Substitutions in a nanobody designed against a probable thymidylate kinase

The target is a probable thymidylate kinase: MPKGFFIVFEGIDGSGKTTQSKLFSDFFSKKGKQVIWTKEPTDGDIGSLLSNKYLKEVDLPIVDALLFAADREEHLKKTVIPALSQGKIVISDRYYHSTLAYQQAQGLELKWLLELNKNFIKPDLTIIIDLEPEIAIERIEKDKKRKIEDRKKFEKLEFLKKVRKNFLDLSKVLKDEKIVVINGNKGKEEVFEAILKEIKKILF

Starting nanobody, numbered sequentially along the chain: QVQLVESGGGLVQPGGRLRLSCAASGFTGRLALMQWYRQSPGTERELVAAIIGSGDFTDYGDSVKGRFTISRDNAKTTVYLEMNSLKPEDTATYYCSAYNLKGEYWGRGTQVTVSS

A model of the two together, with the target as the first chain:
């Protein structure tokens, strides 16, 4: 069986991670590789419960962490691991690195979050697209074609600063993983090139 | 309309050298990746060399590592393949390819024959 390759894209909301993950799905497909693009939370029952209810309404960070882990286990068993076993490239838009960054910013202990996620397979490469939260919020506002109220914008900014810091600390926390940080405050083509360089260092 | 035009192929003796060129035109923006592939009769097309962006990253197929060098000009419209210590097994049609976020592009190829 050919060996699969598991790539994870991470970063704060508005960083460009989803755009870049889809560009690389297209790139690998055009190069004749078998590739799947996927995301967390998934569109499955558990992932939909997160997306449609718990992440929107009530600040229950332990519930969030547990539901993300449950969704992640189902995602791995039904989608990611079977594709890797078939020699496919799997590109995931978010993985447990998001739980470590976001739920820690909600006040949960890093040690507990690591324990909760310790048995999930490790990616071959994790790409963190780093962007200043101020710029990320501006991108979100432009994409939604509406301004965020000043009070909500300030609160969101302060939260994203914590999340960004947690993402940037992950290389020290997860020393056994290949984690690269890419400057997201560049043109889309330039960010793509920077990521391609890191991918080629590992796949070749 | 994006066009890639290869040149510099030919007949050369074992141990010899050649320089291939691939001129790109008709594109907008940047060519994020430029590559050389080759194909011999009865074989699959194989990657020979790759160069990313400004040229600060290059990569090579195992069979040509140390003998071939990929580079590009300052205007980033031409990519070169310097082929040294050529062997009969390097005989192939050599193809240039380029990739940008709008698509993948291929040249028509240039023949390299290494023979006594």

All structures and effects on binding described here are computed by a model, not measured.

1. The first mutant changes arginine 30 to tyrosine in CDR1 and glutamate 104 to glutamine in CDR3. In the starting nanobody, which serves as the initial reference, Arg30 lies against target Glu189 and forms a salt bridge with Glu193, while Glu104 pairs with target Lys31. The mutant is far less likely to bind, by the model, and cannot be placed reliably on the target. Loss of charge pairing is a plausible cause, though the two effects cannot be separated.

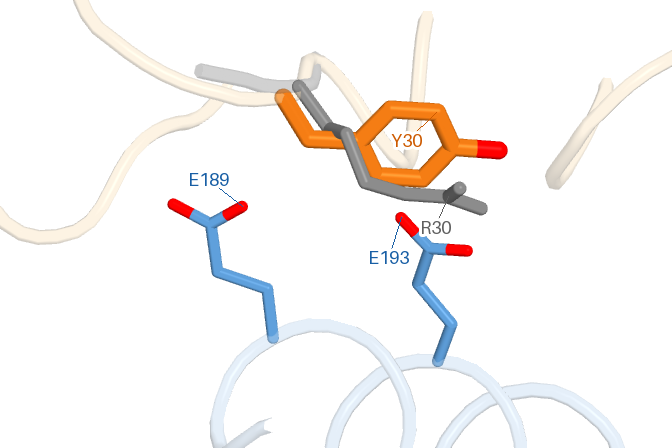
Arginine 30 to tyrosine, overlaid on the reference pose, with the old side chain in gray, the new one in orange, and target Glu189 and Glu193 in blue. Each close-up shows one of several predicted models, with close polar atoms joined by dashes; the text follows the consensus of the predictions, so the two can differ.

2. Tyrosine 99 to isoleucine is combined with leucine 101 to phenylalanine, both in CDR3. Tyr99 touches target Phe27 and Phe192, and Leu101 sits among target Leu23, Lys188, Glu189 and Phe192. The result is a much poorer predicted binder with no dependable docking geometry. Both new residues are hydrophobic, which suggests that this patch requires a particular shape as well as nonpolar character.

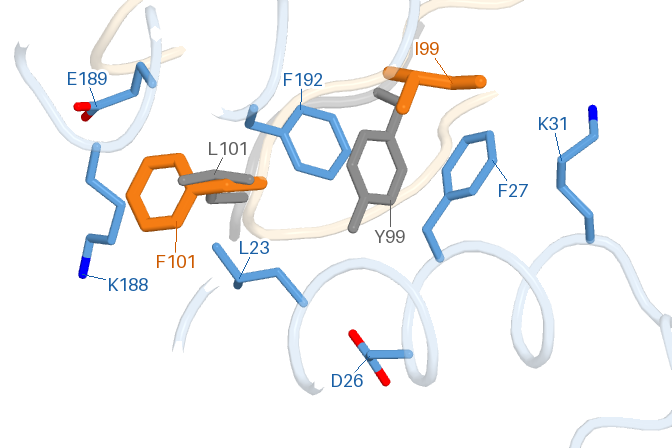
Tyrosine 99 to isoleucine and leucine 101 to phenylalanine, with target residues including Leu23, Phe27 and Phe192.

3. This mutant carries aspartate 56 to serine in CDR2 and tyrosine 99 to serine. Asp56 forms a salt bridge with target Lys197, and Tyr99 rests against target Phe27 and Phe192. By the model, binding becomes far less likely, and the arrangement of the complex is uncertain. Serine replaces neither a charge nor an aromatic surface, and either loss could be responsible.

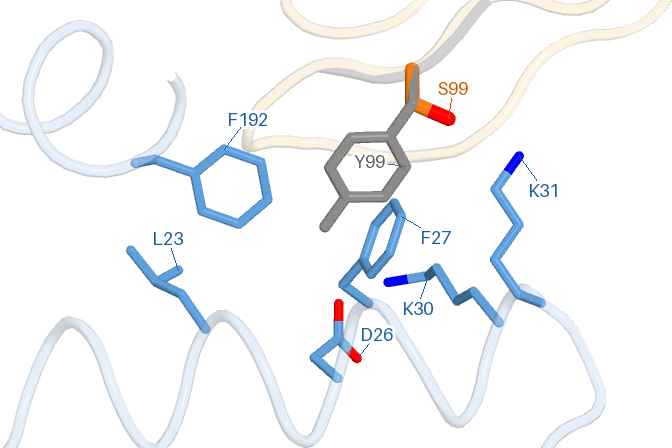
Tyrosine 99 to serine, overlaid on the reference pose near target Phe27, Phe192 and their neighbors.

4. Alanine 32 to leucine alters a CDR1 residue whose methyl group meets target Phe192 and Glu193. The mutant is a better predicted binder and becomes the reference. Leu32 contacts target Glu189 and Phe192, while binder Arg30 gives up its packing against Glu189. The larger side chain probably covers more of the phenylalanine ring and the nonpolar stem of the glutamate.

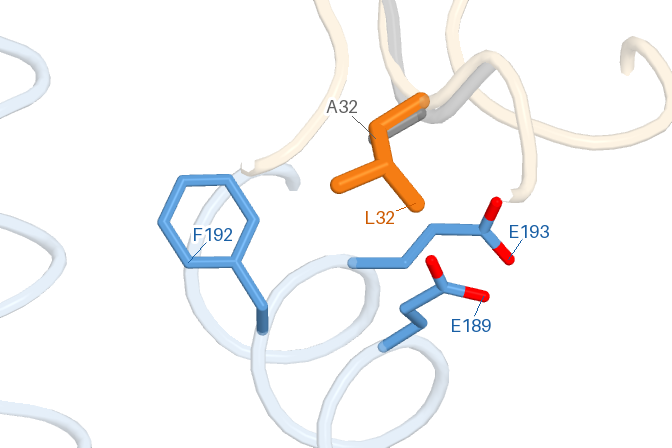
Alanine 32 to leucine, beside target Glu189, Phe192 and Glu193.

5. In CDR2, the substitution is alanine 50 to leucine. Ala50 only grazes target Lys200. The model finds this mutant more likely to bind, and Leu50 joins Leu32 in the reference. The new leucine lies against target Lys200 and Phe204, and binder framework residue Leu47 now also meets Phe204. The gain likely comes from extending the hydrophobic interface to the target's C-terminal residue.

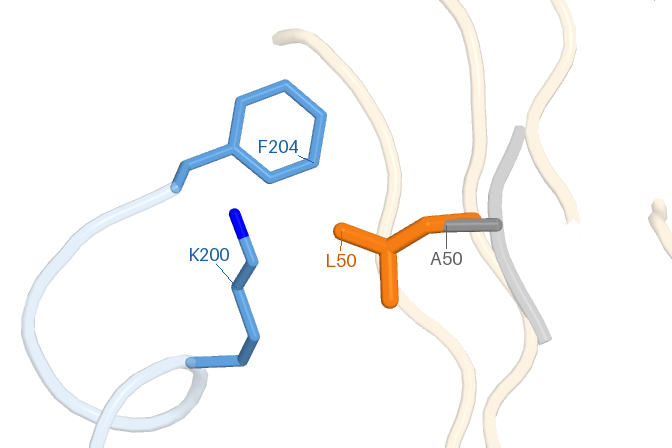
Alanine 50 to leucine, with target Lys200 and Phe204.

6. Glycine 53 to asparagine adds a side chain to a CDR2 residue whose backbone hydrogen bonds to target Glu193. Predicted binding is about the same, and the reference stands. Asn53 makes only marginal contact with Glu193. Elsewhere, binder Leu47 reaches target Leu203 and binder Asp59 pairs with target Lys200, while binder Asp56 and Phe57 lose their contacts with target Lys197 and Lys201, respectively. These shifts may cancel out.

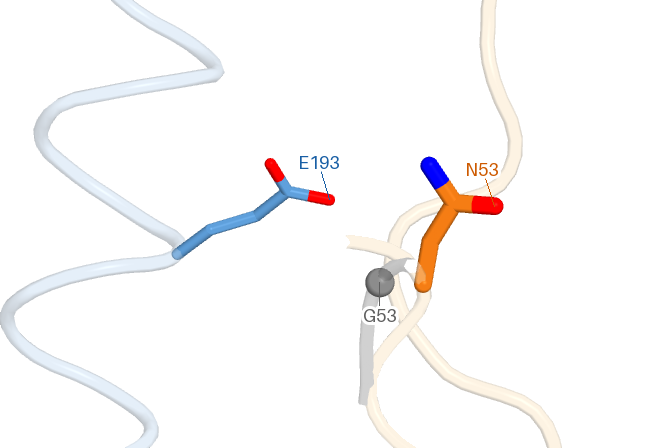
Glycine 53 to asparagine, next to target Glu193.

7. Leucine 101 to arginine replaces the CDR3 side chain nestled among target Leu23, Lys188, Glu189 and Phe192. This is a far poorer predicted binder, for which the model settles on no clear binding mode. Although target Glu189 offers an opposite charge, a long cationic side chain probably fits badly against Leu23 and Phe192 and may be repelled by Lys188.

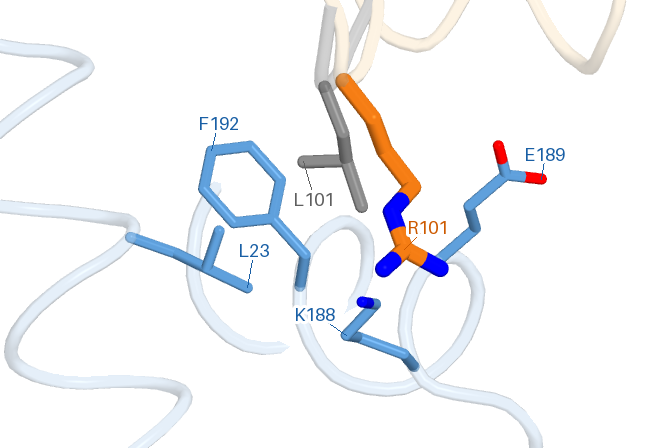
Leucine 101 to arginine, overlaid on the reference pose among target Leu23, Lys188, Glu189 and Phe192.

8. Leucine 50 to arginine is paired with glutamate 104 to leucine. Leu50 contacts target Lys200 and Phe204, and Glu104 is salt-bridged to target Lys31. The model rates the mutant much less likely to bind and gives no trustworthy complex. A positive charge near Lys200 and the removal of the acidic partner of Lys31 could each contribute.

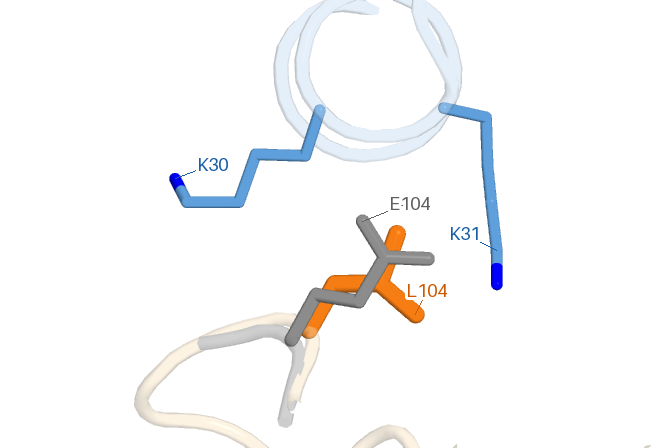
Glutamate 104 to leucine, overlaid on the reference pose beside target Lys30 and Lys31.

9. Leucine 101 to tyrosine puts an aromatic ring where the leucine touches target Leu23, Lys188, Glu189 and Phe192. A much poorer predicted binder results. Tyr101 keeps the other neighbors but loses Phe192. Binder Gly53 loses its hydrogen bond to target Glu193 and binder Phe57 leaves target Lys201, although binder Leu32 and Asp59 gain contacts with target Glu193 and Lys200, respectively. The ring seems too bulky for the site and may displace the nanobody slightly.

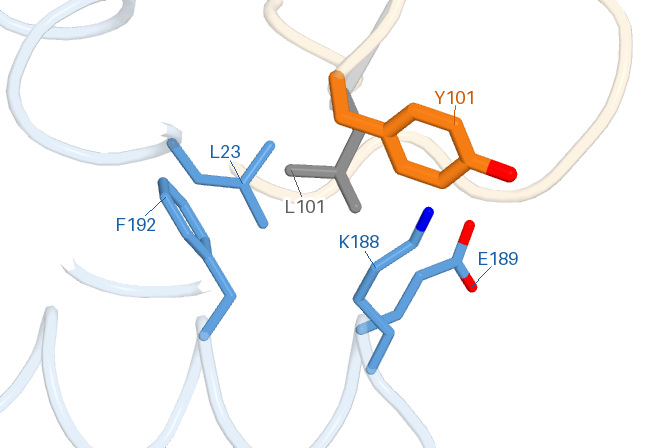
Leucine 101 to tyrosine, with target Leu23, Lys188, Glu189 and Phe192.

10. In CDR1, leucine 33 to proline changes a residue that lies against target Phe27 and Leu196. By the model, this mutant is far less likely to bind, and its position on the target is unresolved. Proline has a shorter reach and constrains the backbone, so it may both remove hydrophobic contact and distort the loop.

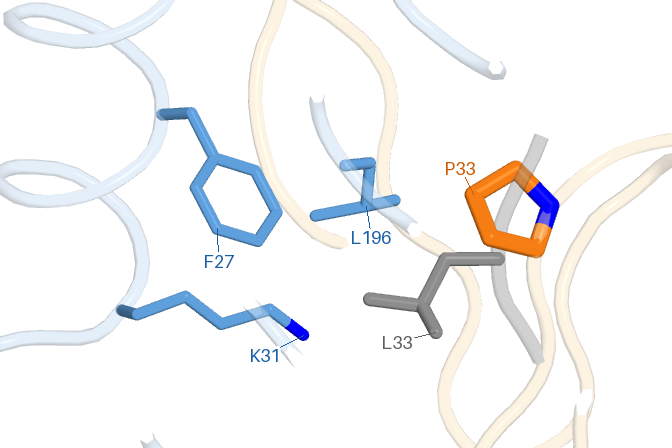
Leucine 33 to proline, overlaid on the reference pose near target Phe27, Lys31 and Leu196.

11. This mutant combines phenylalanine 57 to glutamate in CDR2 with glutamate 104 to aspartate. Phe57 lies across target Lys197, Lys200 and Lys201, and Glu104 pairs with target Lys31. The mutant is a better predicted binder, and both substitutions enter the reference. Glu57 still touches Lys197 and Lys200 and adds a salt bridge to the latter, while Asp104 keeps the bridge to Lys31. Binder Asp59 also pairs with target Lys200, and binder Leu47 reaches target Leu203. An acid plausibly suits the lysine cluster better than a ring does, but neither substitution is tested alone.

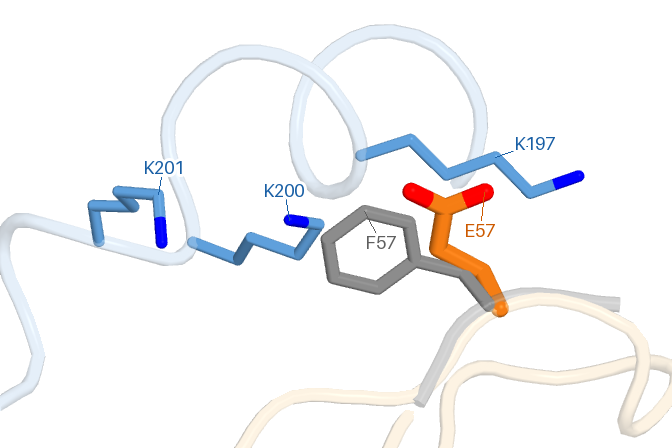
Phenylalanine 57 to glutamate, facing target Lys197, Lys200 and Lys201.

12. Serine 54 to tyrosine in CDR2 accompanies aspartate 104 to lysine. The Ser54 backbone hydrogen bonds to target Glu193, and Asp104 pairs with target Lys31. Binding is far less likely, by the model, and no reliable contacts can be assigned. Charge reversal beside Lys31 is a reasonable explanation, although the bulk of Tyr54 may also matter.

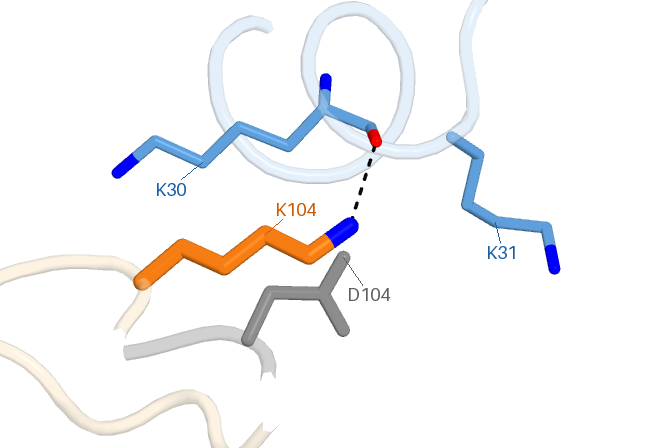
Aspartate 104 to lysine, with target Lys30 and Lys31.

13. Tyrosine 99 to glutamate exchanges the ring that meets target Phe27 and Phe192 for an acid. The mutant is a far poorer predicted binder. Glu99 still touches Phe27 and forms a salt bridge with target Lys31, but it loses Phe192, and binder Ser97 loses a hydrogen bond to Lys31. The new ion pair apparently cannot replace aromatic packing, a reading consistent with mutants 2 and 3.

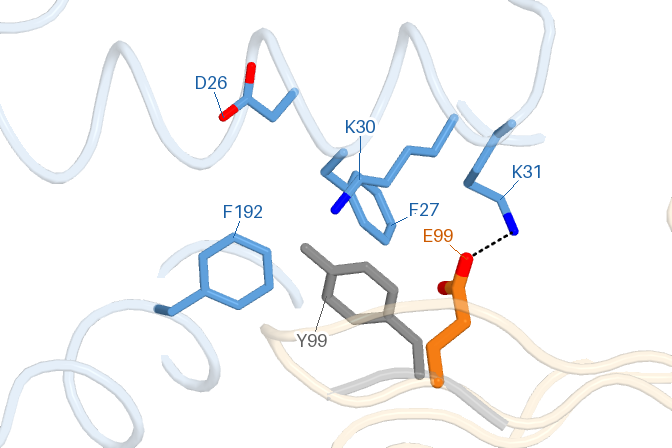
Tyrosine 99 to glutamate, with target residues including Phe27, Lys31 and Phe192.

14. Serine 54 to glutamine lengthens the residue whose main chain hydrogen bonds to target Glu193. The model finds the mutant about as likely to bind as the reference, so serine stays. Gln54 merely brushes Glu193, suggesting that neither the original hydrogen bond nor the longer polar side chain is decisive.

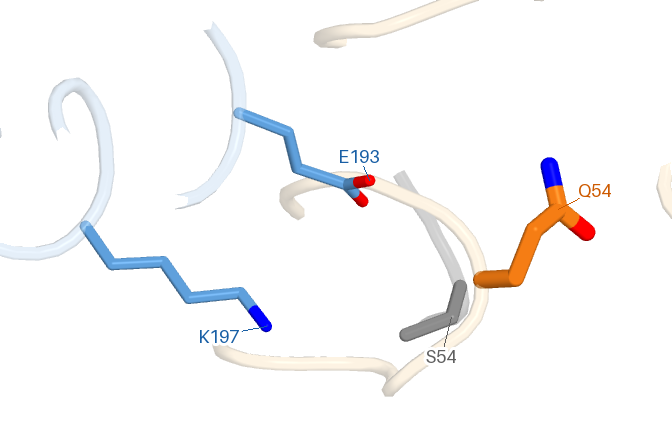
Serine 54 to glutamine, near target Glu193 and Lys197.

15. Leucine 32 to aspartate is made together with aspartate 104 to glutamate. Leu32 contacts target Glu189 and Phe192, and Asp104 bridges to target Lys31. The pair yields a much poorer predicted binder that the model cannot dock with confidence. Because earlier references tolerate Glu104, suspicion falls on Asp32, which would trade hydrophobic contact for a negative charge near target Glu189 and Glu193. Its effect is not isolated, however.

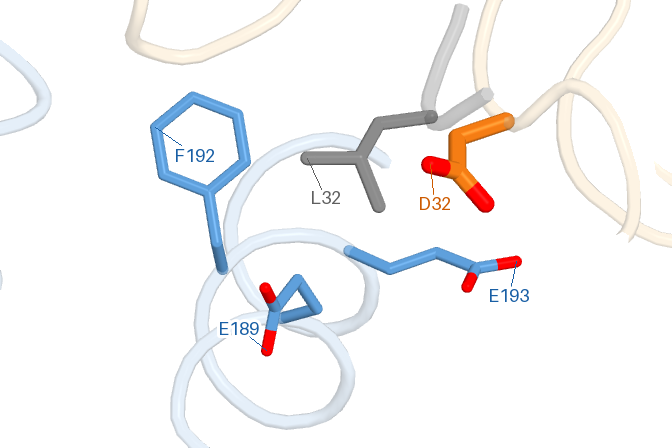
Leucine 32 to aspartate, overlaid on the reference pose beside target Glu189, Phe192 and Glu193.

16. In CDR3, serine 97 to arginine replaces a hydrogen-bond partner of target Lys31. The predicted likelihood of binding is essentially unchanged, and the substitution is not kept. Arg97 lies along Lys31 and hydrogen bonds to the backbone of target Lys30. Repulsion between the neighboring positive charges may offset these contacts.

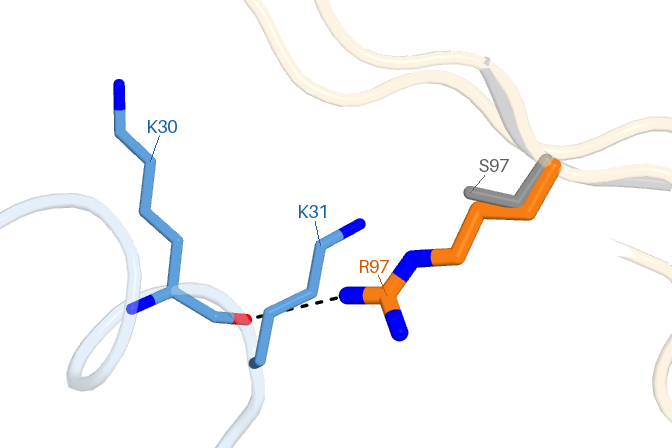
Serine 97 to arginine, with target Lys30 and Lys31.

17. Glutamate 57 to aspartate shortens the acid that touches target Lys197 and pairs with target Lys200. The mutant is a comparable predicted binder, and Glu57 is retained. Asp57 preserves the salt bridge and the contact with Lys197. The backbone of binder Thr58 gains a hydrogen bond to Lys200, while binder Asp59 loses its bridge to that lysine. Charge appears to matter more than length here.

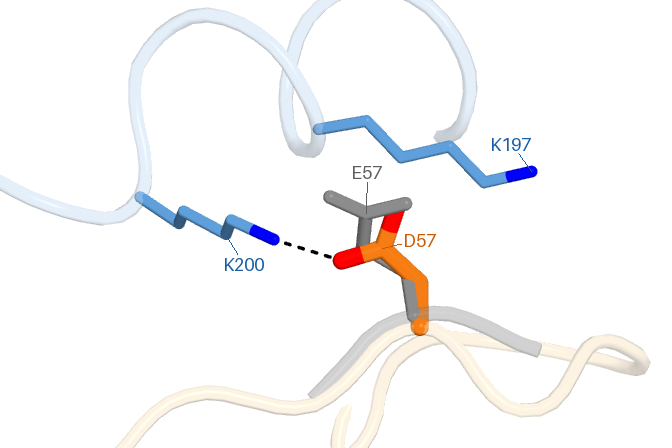
Glutamate 57 to aspartate, with target Lys197 and Lys200.

The best design overall is mutant 11, which carries alanine 32 to leucine, alanine 50 to leucine, phenylalanine 57 to glutamate and glutamate 104 to aspartate. It is a far better predicted binder than the starting nanobody, and its interface is modelled with confidence.

Final sequence: QVQLVESGGGLVQPGGRLRLSCAASGFTGRLLLMQWYRQSPGTERELVALIIGSGDETDYGDSVKGRFTISRDNAKTTVYLEMNSLKPEDTATYYCSAYNLKGDYWGRGTQVTVSS

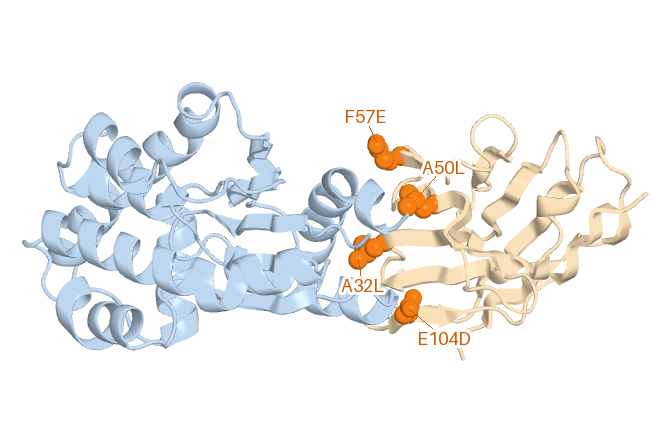
The final complex, with the target in pale blue, the nanobody in pale orange and the side chains that differ from the start as orange spheres.

Against this target, the predictions favor a closely fitted hydrophobic center. Binder Leu32, Leu33, Tyr99 and Leu101 cover the helical surface formed by target Leu23, Phe27, Phe192 and Leu196. Position 99 appears to need its aromatic ring, and leucine is preferred over every alternative tried at 32, 33 and 101. Leucine is also favored over alanine at position 50, where it joins binder Leu47 against target Phe204.

Around this center, the predictions favor complementary charges. Acids at binder positions 57 and 59 face target Lys197, Lys200 and Lys201, with glutamate and aspartate about equivalent at 57. An acid at binder position 104 pairs with target Lys31, supported by hydrogen bonds from binder Gln35 and Ser97, and binder Arg30 pairs with target Glu193. These charge preferences rest largely on double mutants and are less certain. The larger polar residues tried singly at binder positions 53, 54 and 97 bring no predicted gain. The model disfavors proline at 33, glutamate at 99, and arginine or tyrosine at 101, and the double mutants also argue against placing a charge at 32 or 50 or removing the acid at 104.